Interviewer: What surface does the binder cover?

Designer: A helix of acidic and hydrophobic residues, and the strand beside it, on a lactate/malate dehydrogenase N-terminal domain-containing protein from a Gammaproteobacteria bacterium. Every structure and binding verdict here comes from computation, not measurement.

Interviewer: The target is MKEINVAVTGGAGQIAYSLLPRLVSGETFGVDTKVNLRLIEIPQVVDKLEGTIMELIDCGFEQTGSLLATADIKEGVKDAHWVLLVGSIPRGIVV

The starting nanobody, numbered sequentially, is QVQLVESGGGLVQTGGSLRLSCAASGRTDDIGRVGWFRQAPGKEREFVSSIKWSGDSTFYANSVKGRFTISRDNAKNTVYLQMNSLKAEDTAVYYCAALKPYYLGIVEDSAYEYWGQGTQVTVSS

Predicted complex (target, then binder):
């Protein structure tokens, strides 16, 4: 099974909630593709992703690879093959 | 740095119980979640259970649900793993590990920043 790394911004948002199971179920990238998912949120909401990750693990899809969430944008996009800009990255000092 | 020290391992018969302890010291404000992993001889390290350091969110591997309970004592900076109804398959070195705040790879050992030395659990018939 081939593997890809997919990062998603705004992973705690409403649009991401409906999207994430489709990314790791084989529906989006094919049944023979394992998806390593990186969820990115701001520090104020990133802890909500614990429940999301637990729900995805419980779904038990064969195509679900690693599931990581972080508020560190650089770590979240590291080695990503795809970056899905579902939510906006907060405007701030990004230098 | 965070230091993690496991204790409570030992030899126990099938059906028995053990309680593992993970004492945290150092910069405990750098802990978001504490997890237990185990590694049997010749096998890859696997997730067992985890608990959020500042809350009561727990998660268990399917193989231990209903038999193992994770808890913490906030006053002692210690996380416990109560292991009941032990089976031969539970024989392994058990490791305590910690995730930093805002870094969530709940079941992913590669995401855990801090690791203890391990404690041996041996379940015999």
């Amino acid at each position: 099974m081939k593997e890809i790394n997919v990062a998603v911004t705004g992973g705690a948002g409403q649009i991401a909630y409906s999207l994430l199971p489709r990314l790791v179920s084989g529906e989006t990238f094919g049944v023979d593709t394992k998806v390593n998912l990186r969820l990115i949120e701001i520090p104020q909401v990133v802890d909500k992703l614990e429940g999301t990750i637990m729900e995805l693990i419980d779904c038990g899809f064969e195509q679900t690879g690693s599931l990581l969430a972080t508020a560190d944008i650089k770590e979240g996009v590291k080695d990503a093959h795809w970056v899905l800009l579902v939510g906006s990255i907060p405007r701030g000092i990004v230098v | 740095q965070v230091q993690l020290v496991e204790s409570g391992g030992g030899l126990v018969q099938t059906g028995g119980s053990l309680r593992l302890s993970c004492a945290a010291s150092g910069r405990t404000d750098d802990i978001g979640r504490v997890g237990w992993f185990r590694q049997a001889p010749g096998k890859e390290r696997e997730f067992v259970s985890s608990i959020k350091w500042s809350g009561d969110s727990t998660f268990y591997a399917n193989s231990v649900k209903g038999r193992f309970t994770i808890s913490r004592d906030n006053a002692k900076n210690t996380v416990y793993l109560q292991m009941n109804s032990l089976k031969a398959e539970d024989t392994a070195v058990y490791y305590c590990a910690a995730l930093k705040p805002y870094y969530l790879g709940i079941v992913e050992d590669s995401a855990y920043e801090y690791w203890g030395q391990g404690t041996q659990v041996t379940v015999s018939s």

How does A111->G alter the interaction?

Designer: It is predicted to diminish it. A111, in the binder's CDR3, only grazes target L68, yet glycine leaves no reliable pose. Losing the methyl may loosen the loop.

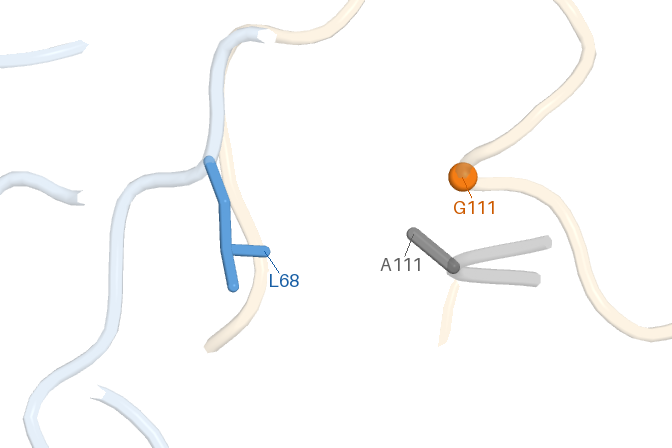
A111->G beside target L68, with the old side chain gray, the new orange and target residues blue. Here and below, any dashes link polar atoms that lie close in one sampled model; a bond that most other predictions lack is treated as absent in the text.

Interviewer: Does K52->R/G55->S, in CDR2, cost any binding?

Designer: No, predicted binding holds about level. K52 forms salt bridges with target D47 and E50; arginine keeps the E50 bridge and rests against D47. Position 55 makes no lasting contact either way. Binder K65 gains a bridge to target D58, but we keep the starting design.

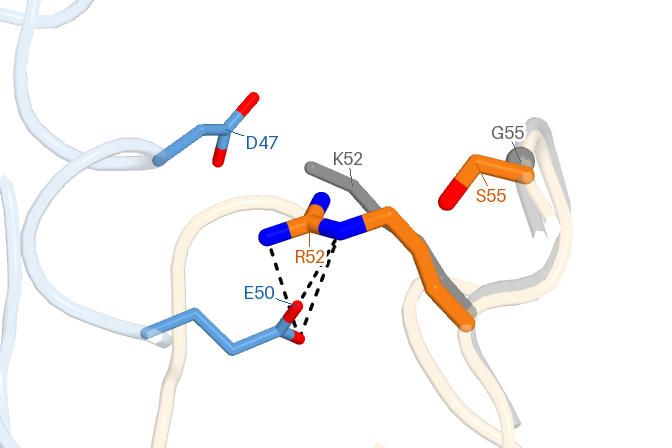
K52->R/G55->S with target D47 and E50.

Interviewer: Is Y103->L/L104->I, in CDR3, worse than the start?

Designer: No, it is predicted to be far better, and becomes the working design. Y103 lies against target T70 and E75, whereas leucine meets target L68, a hydrophobic match. Isoleucine at 104 gives up target V46 and L49 but retains E50 and the backbone hydrogen bond with A69. Binder A111 now packs against L68 too. The loop may fit the strand better, though neither edit can take sole credit.

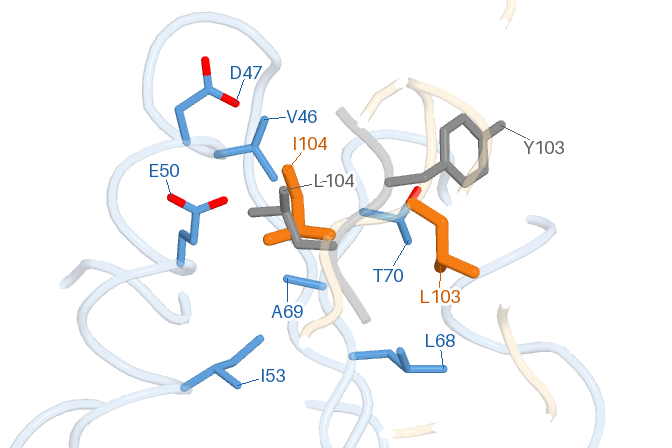
Y103->L/L104->I with target V46, E50, L68, A69 and T70.

Interviewer: What does T58->I do to the interaction?

Designer: It sharply weakens it in the prediction, leaving no dependable pose. This CDR2 threonine scarcely reaches target M54, so its contacts don't explain the loss.

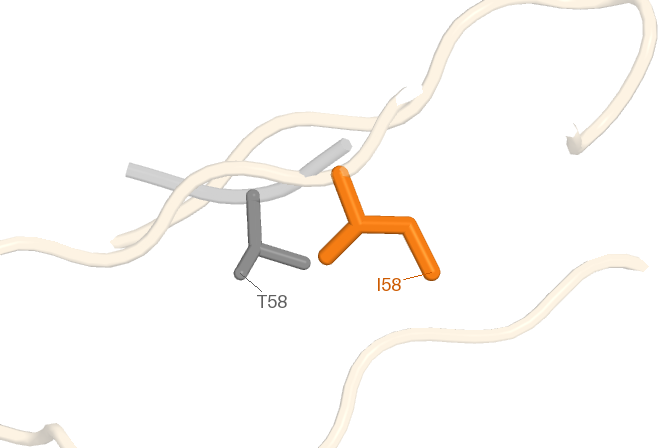
T58->I, with no target residue near enough to draw.

Interviewer: Do we lose anything with L103->W/I104->M?

Designer: Yes, a great deal of predicted binding. L103 sits against target L68, and I104 against E50 and A69; the variant has no convincing placement. Tryptophan's bulk or methionine's flexibility might disturb the fit along the strand.

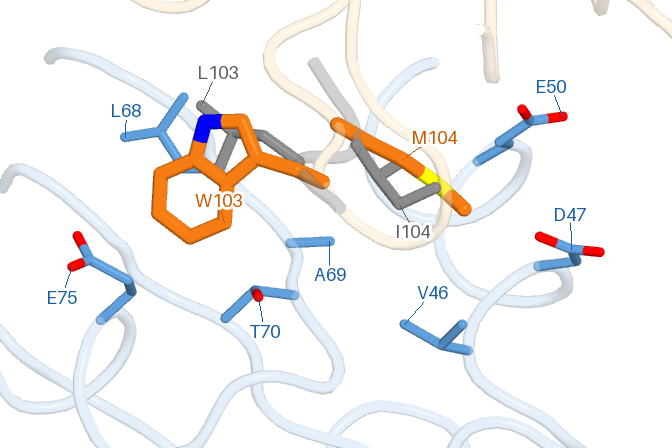
L103->W/I104->M with target V46, E50, L68, A69 and T70.

Interviewer: Is K52->R alone worse than the working design?

Designer: No, it is predicted to be better, and we carry it forward. Both side chains form a salt bridge with target E50. Arginine's broad charged group may engage the carboxylate better, but the contacts don't establish that. The earlier, neutral result involves G55->S and a different CDR3, so context may matter.

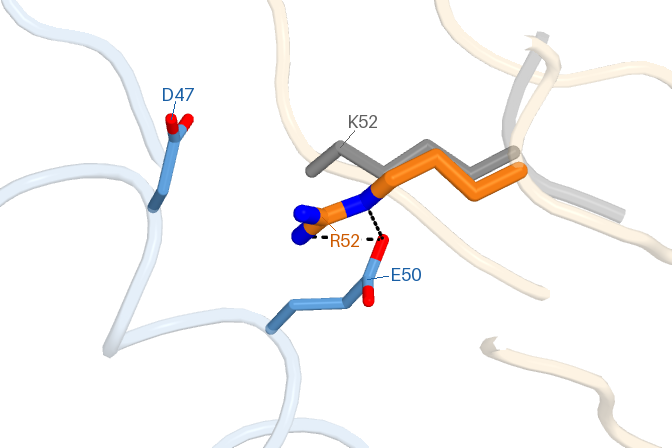
K52->R with target D47 and E50.

Interviewer: How does Y102->V/E108->V, in CDR3, affect the interaction?

Designer: The modelled interaction is greatly diminished. Position 102 keeps its backbone hydrogen bond to target T70 but trades E75 for D72. E108 lies along target S66, L67 and L68 and hydrogen-bonds to the L67 backbone. Valine's side chain cannot make that bond and touches only S66. Either edit could be responsible.

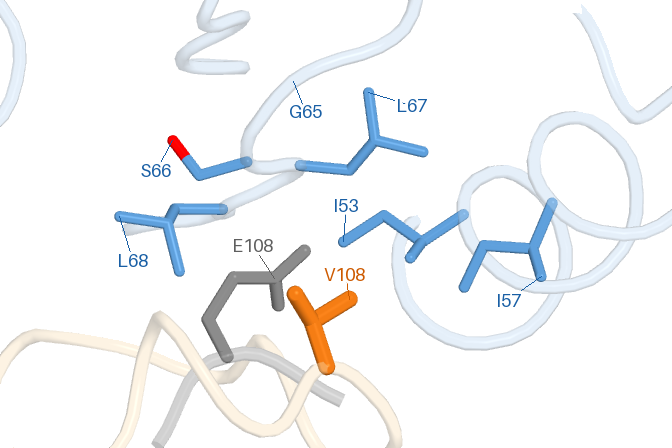
E108->V with target S66, L67 and L68.

Interviewer: Does I104->L/E108->D cost us binding?

Designer: Yes, the predicted loss is large, and no credible pose emerges. Leucine changes the branching beside target E50 and A69, while aspartate shortens the side chain reaching the L67 backbone. This design cannot separate the two effects.

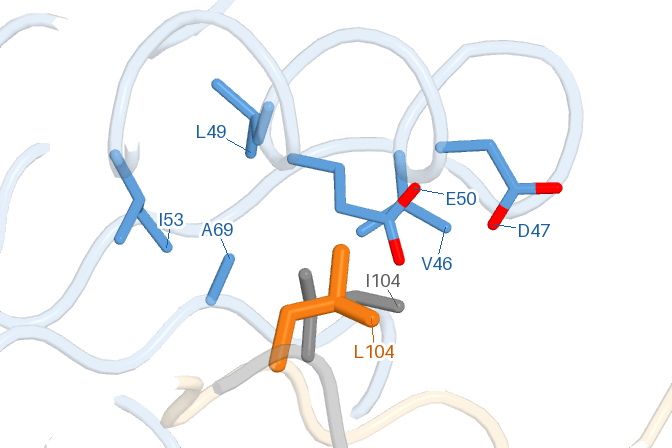
I104->L with target V46, L49, E50 and A69.

Interviewer: Is E108->D by itself worse than the working design?

Designer: Yes, far worse by prediction. Aspartate keeps target S66 but loses L67 and L68, hydrogen bond included. Binder F59, Y102 and I106 also lose target D58, E75 and I57, respectively. In this setting, the shorter side chain seems to unsettle the wider interface.

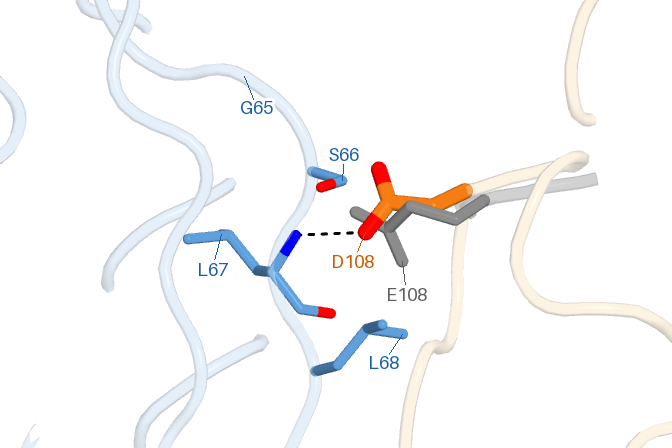
E108->D with target S66, L67 and L68.

Interviewer: How does G105->T change the interaction?

Designer: It is predicted to weaken it. This CDR3 glycine just brushes target L67 and L68. Threonine hydrogen-bonds to the L67 backbone and packs against L68, but binder Y102 loses target T70 and E75, and A111 loses L68. Making room for a side chain may displace the loop.

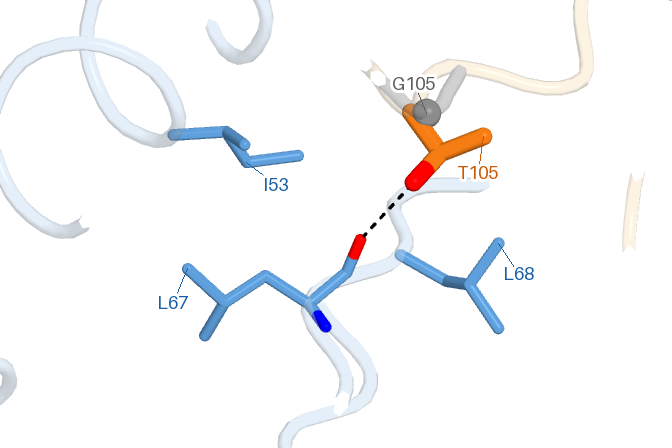
G105->T with target I53, L67 and L68.

Interviewer: Is there a cost to S54->N, in CDR2?

Designer: Yes, predicted binding drops steeply. Neither serine nor asparagine touches the target consistently, so the contacts offer no explanation.

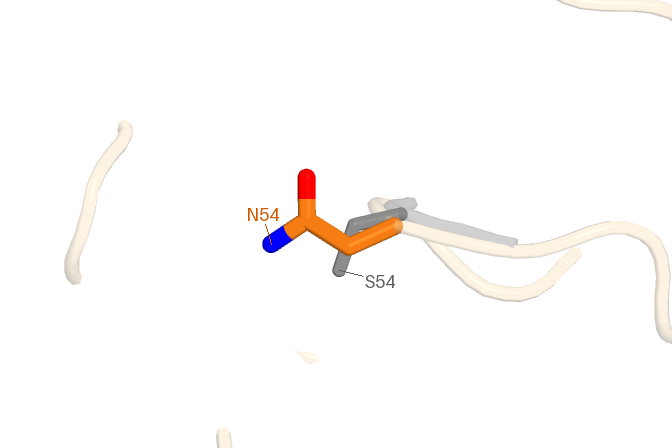
S54->N, with no target residue close enough to show.

Interviewer: Is R33->N/Y102->F worse than the working design?

Designer: Yes, it is predicted to be much worse, with no trustworthy pose. R33, in CDR1, forms a salt bridge with target E50, which neutral asparagine cannot do. Phenylalanine removes the hydroxyl from the ring beside target E75. The lost charge is a plausible cause, but is not isolated.

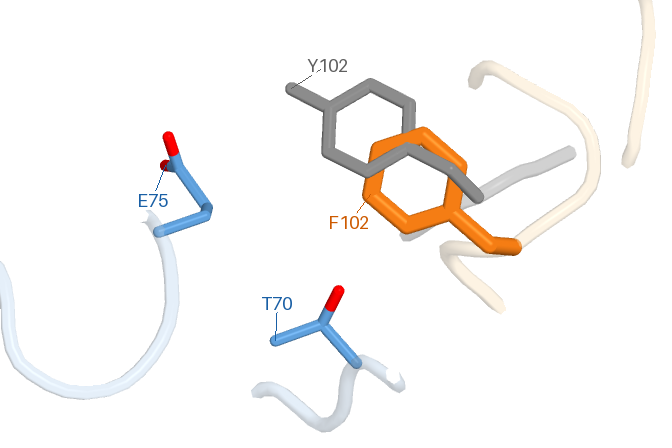
Y102->F, laid onto the earlier design's pose, with target T70 and E75.

Interviewer: What does I104->M/E108->Q do to the interaction?

Designer: It greatly diminishes it in the model, and the pose becomes uncertain. Methionine replaces a compact, branched side chain beside target E50 and A69. Glutamine keeps glutamate's length but removes the charge near the L67 backbone, possibly weakening that hydrogen bond.

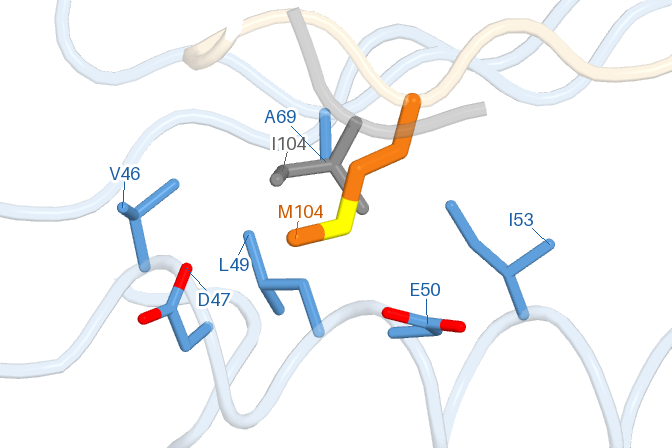
I104->M with target V46, L49, E50 and A69.

Interviewer: Does S57->T cost anything?

Designer: Yes, a large share of predicted binding. S57, in CDR2, hydrogen-bonds to target E50. Threonine also has a hydroxyl, yet yields no reliable pose, so its extra methyl may crowd the site or misdirect the hydroxyl.

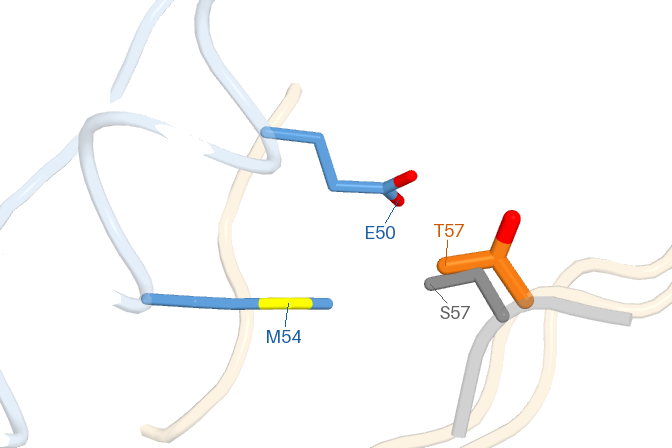
S57->T with target E50 and M54.

Interviewer: Is R33->K/E108->Y worse than the working design?

Designer: Yes, far worse in the prediction, with no settled pose. Lysine retains the charge that pairs with target E50 but has less reach. Tyrosine puts a bulky ring where glutamate bonds to the target's L67 backbone. Either could disrupt the fit.

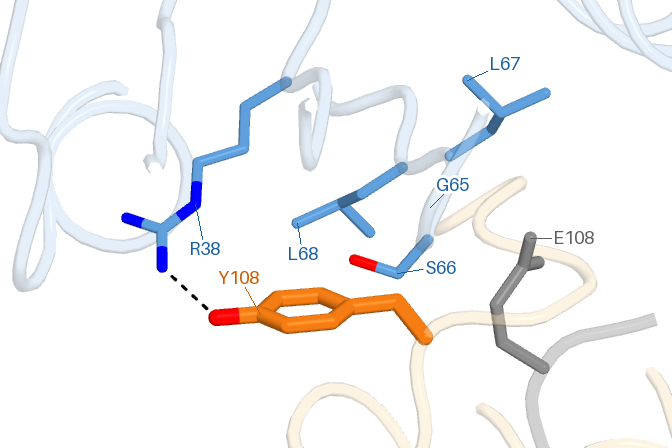
E108->Y with target S66, L67 and L68.

Interviewer: How does F59->Y/E108->D alter the interaction?

Designer: It is predicted to enhance it, and this becomes the working design. F59, in CDR2, rests on target M54, I57 and D58. Tyrosine keeps that packing and adds a hydrogen bond to D58. Aspartate loses packing against target L67 and L68, but here retains S66 and the bond to the L67 backbone, while binder I104 gains target V46. Since E108->D alone fares far worse, F59->Y makes the difference, perhaps by steadying the pose. Whether aspartate helps alongside tyrosine remains untested.

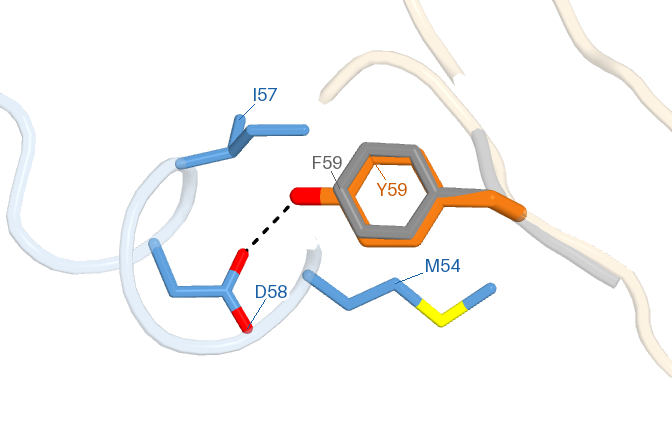
F59->Y with target M54, I57 and D58.

Interviewer: Which design is best overall?

Designer: The one carrying K52->R/F59->Y/Y103->L/L104->I/E108->D. It has a confidently modelled interface and is predicted to bind far better than the start.

Its sequence is QVQLVESGGGLVQTGGSLRLSCAASGRTDDIGRVGWFRQAPGKEREFVSSIRWSGDSTYYANSVKGRFTISRDNAKNTVYLQMNSLKAEDTAVYYCAALKPYLIGIVDDSAYEYWGQGTQVTVSS

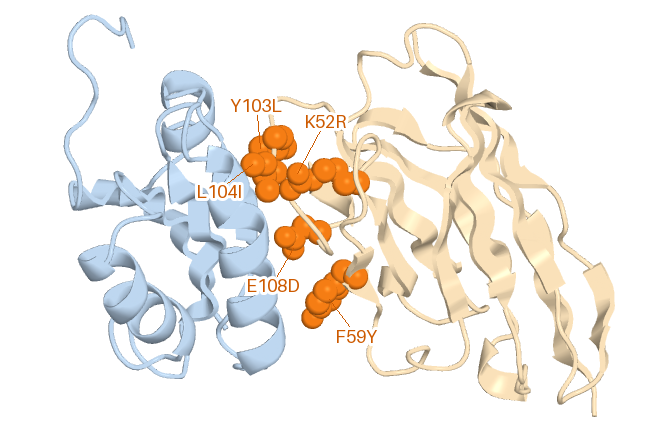
The final complex, with the target pale blue, the binder pale orange and side chains that differ from the start as orange spheres.

Interviewer: What does this target want from a binder?

Designer: On the helix, the predictions favor surrounding target E50 with positive charge and a small hydroxyl, supplied by binder R33, R52 and S57. The hydrophobic patch at target M54 and I57 suits binder I106, V107 and Y59, whose hydroxyl also reaches target D58.

Along the strand, they favor branched hydrophobic side chains at binder 103 and 104, with L103 against target L68 and I104 pairing its backbone with A69. Binder Y102 holds target T70 and E75. An acidic residue at binder 108 bonds to the target's L67 backbone, though aspartate is favored only alongside Y59.

They argue for leaving binder G105, A111, S54, S57 and T58 alone, even where they scarcely touch the target. Paired edits that replace R33 or Y102, put tryptophan at 103 or methionine at 104, or remove the charge at 108 also look best avoided, although the blame within each pair is uncertain.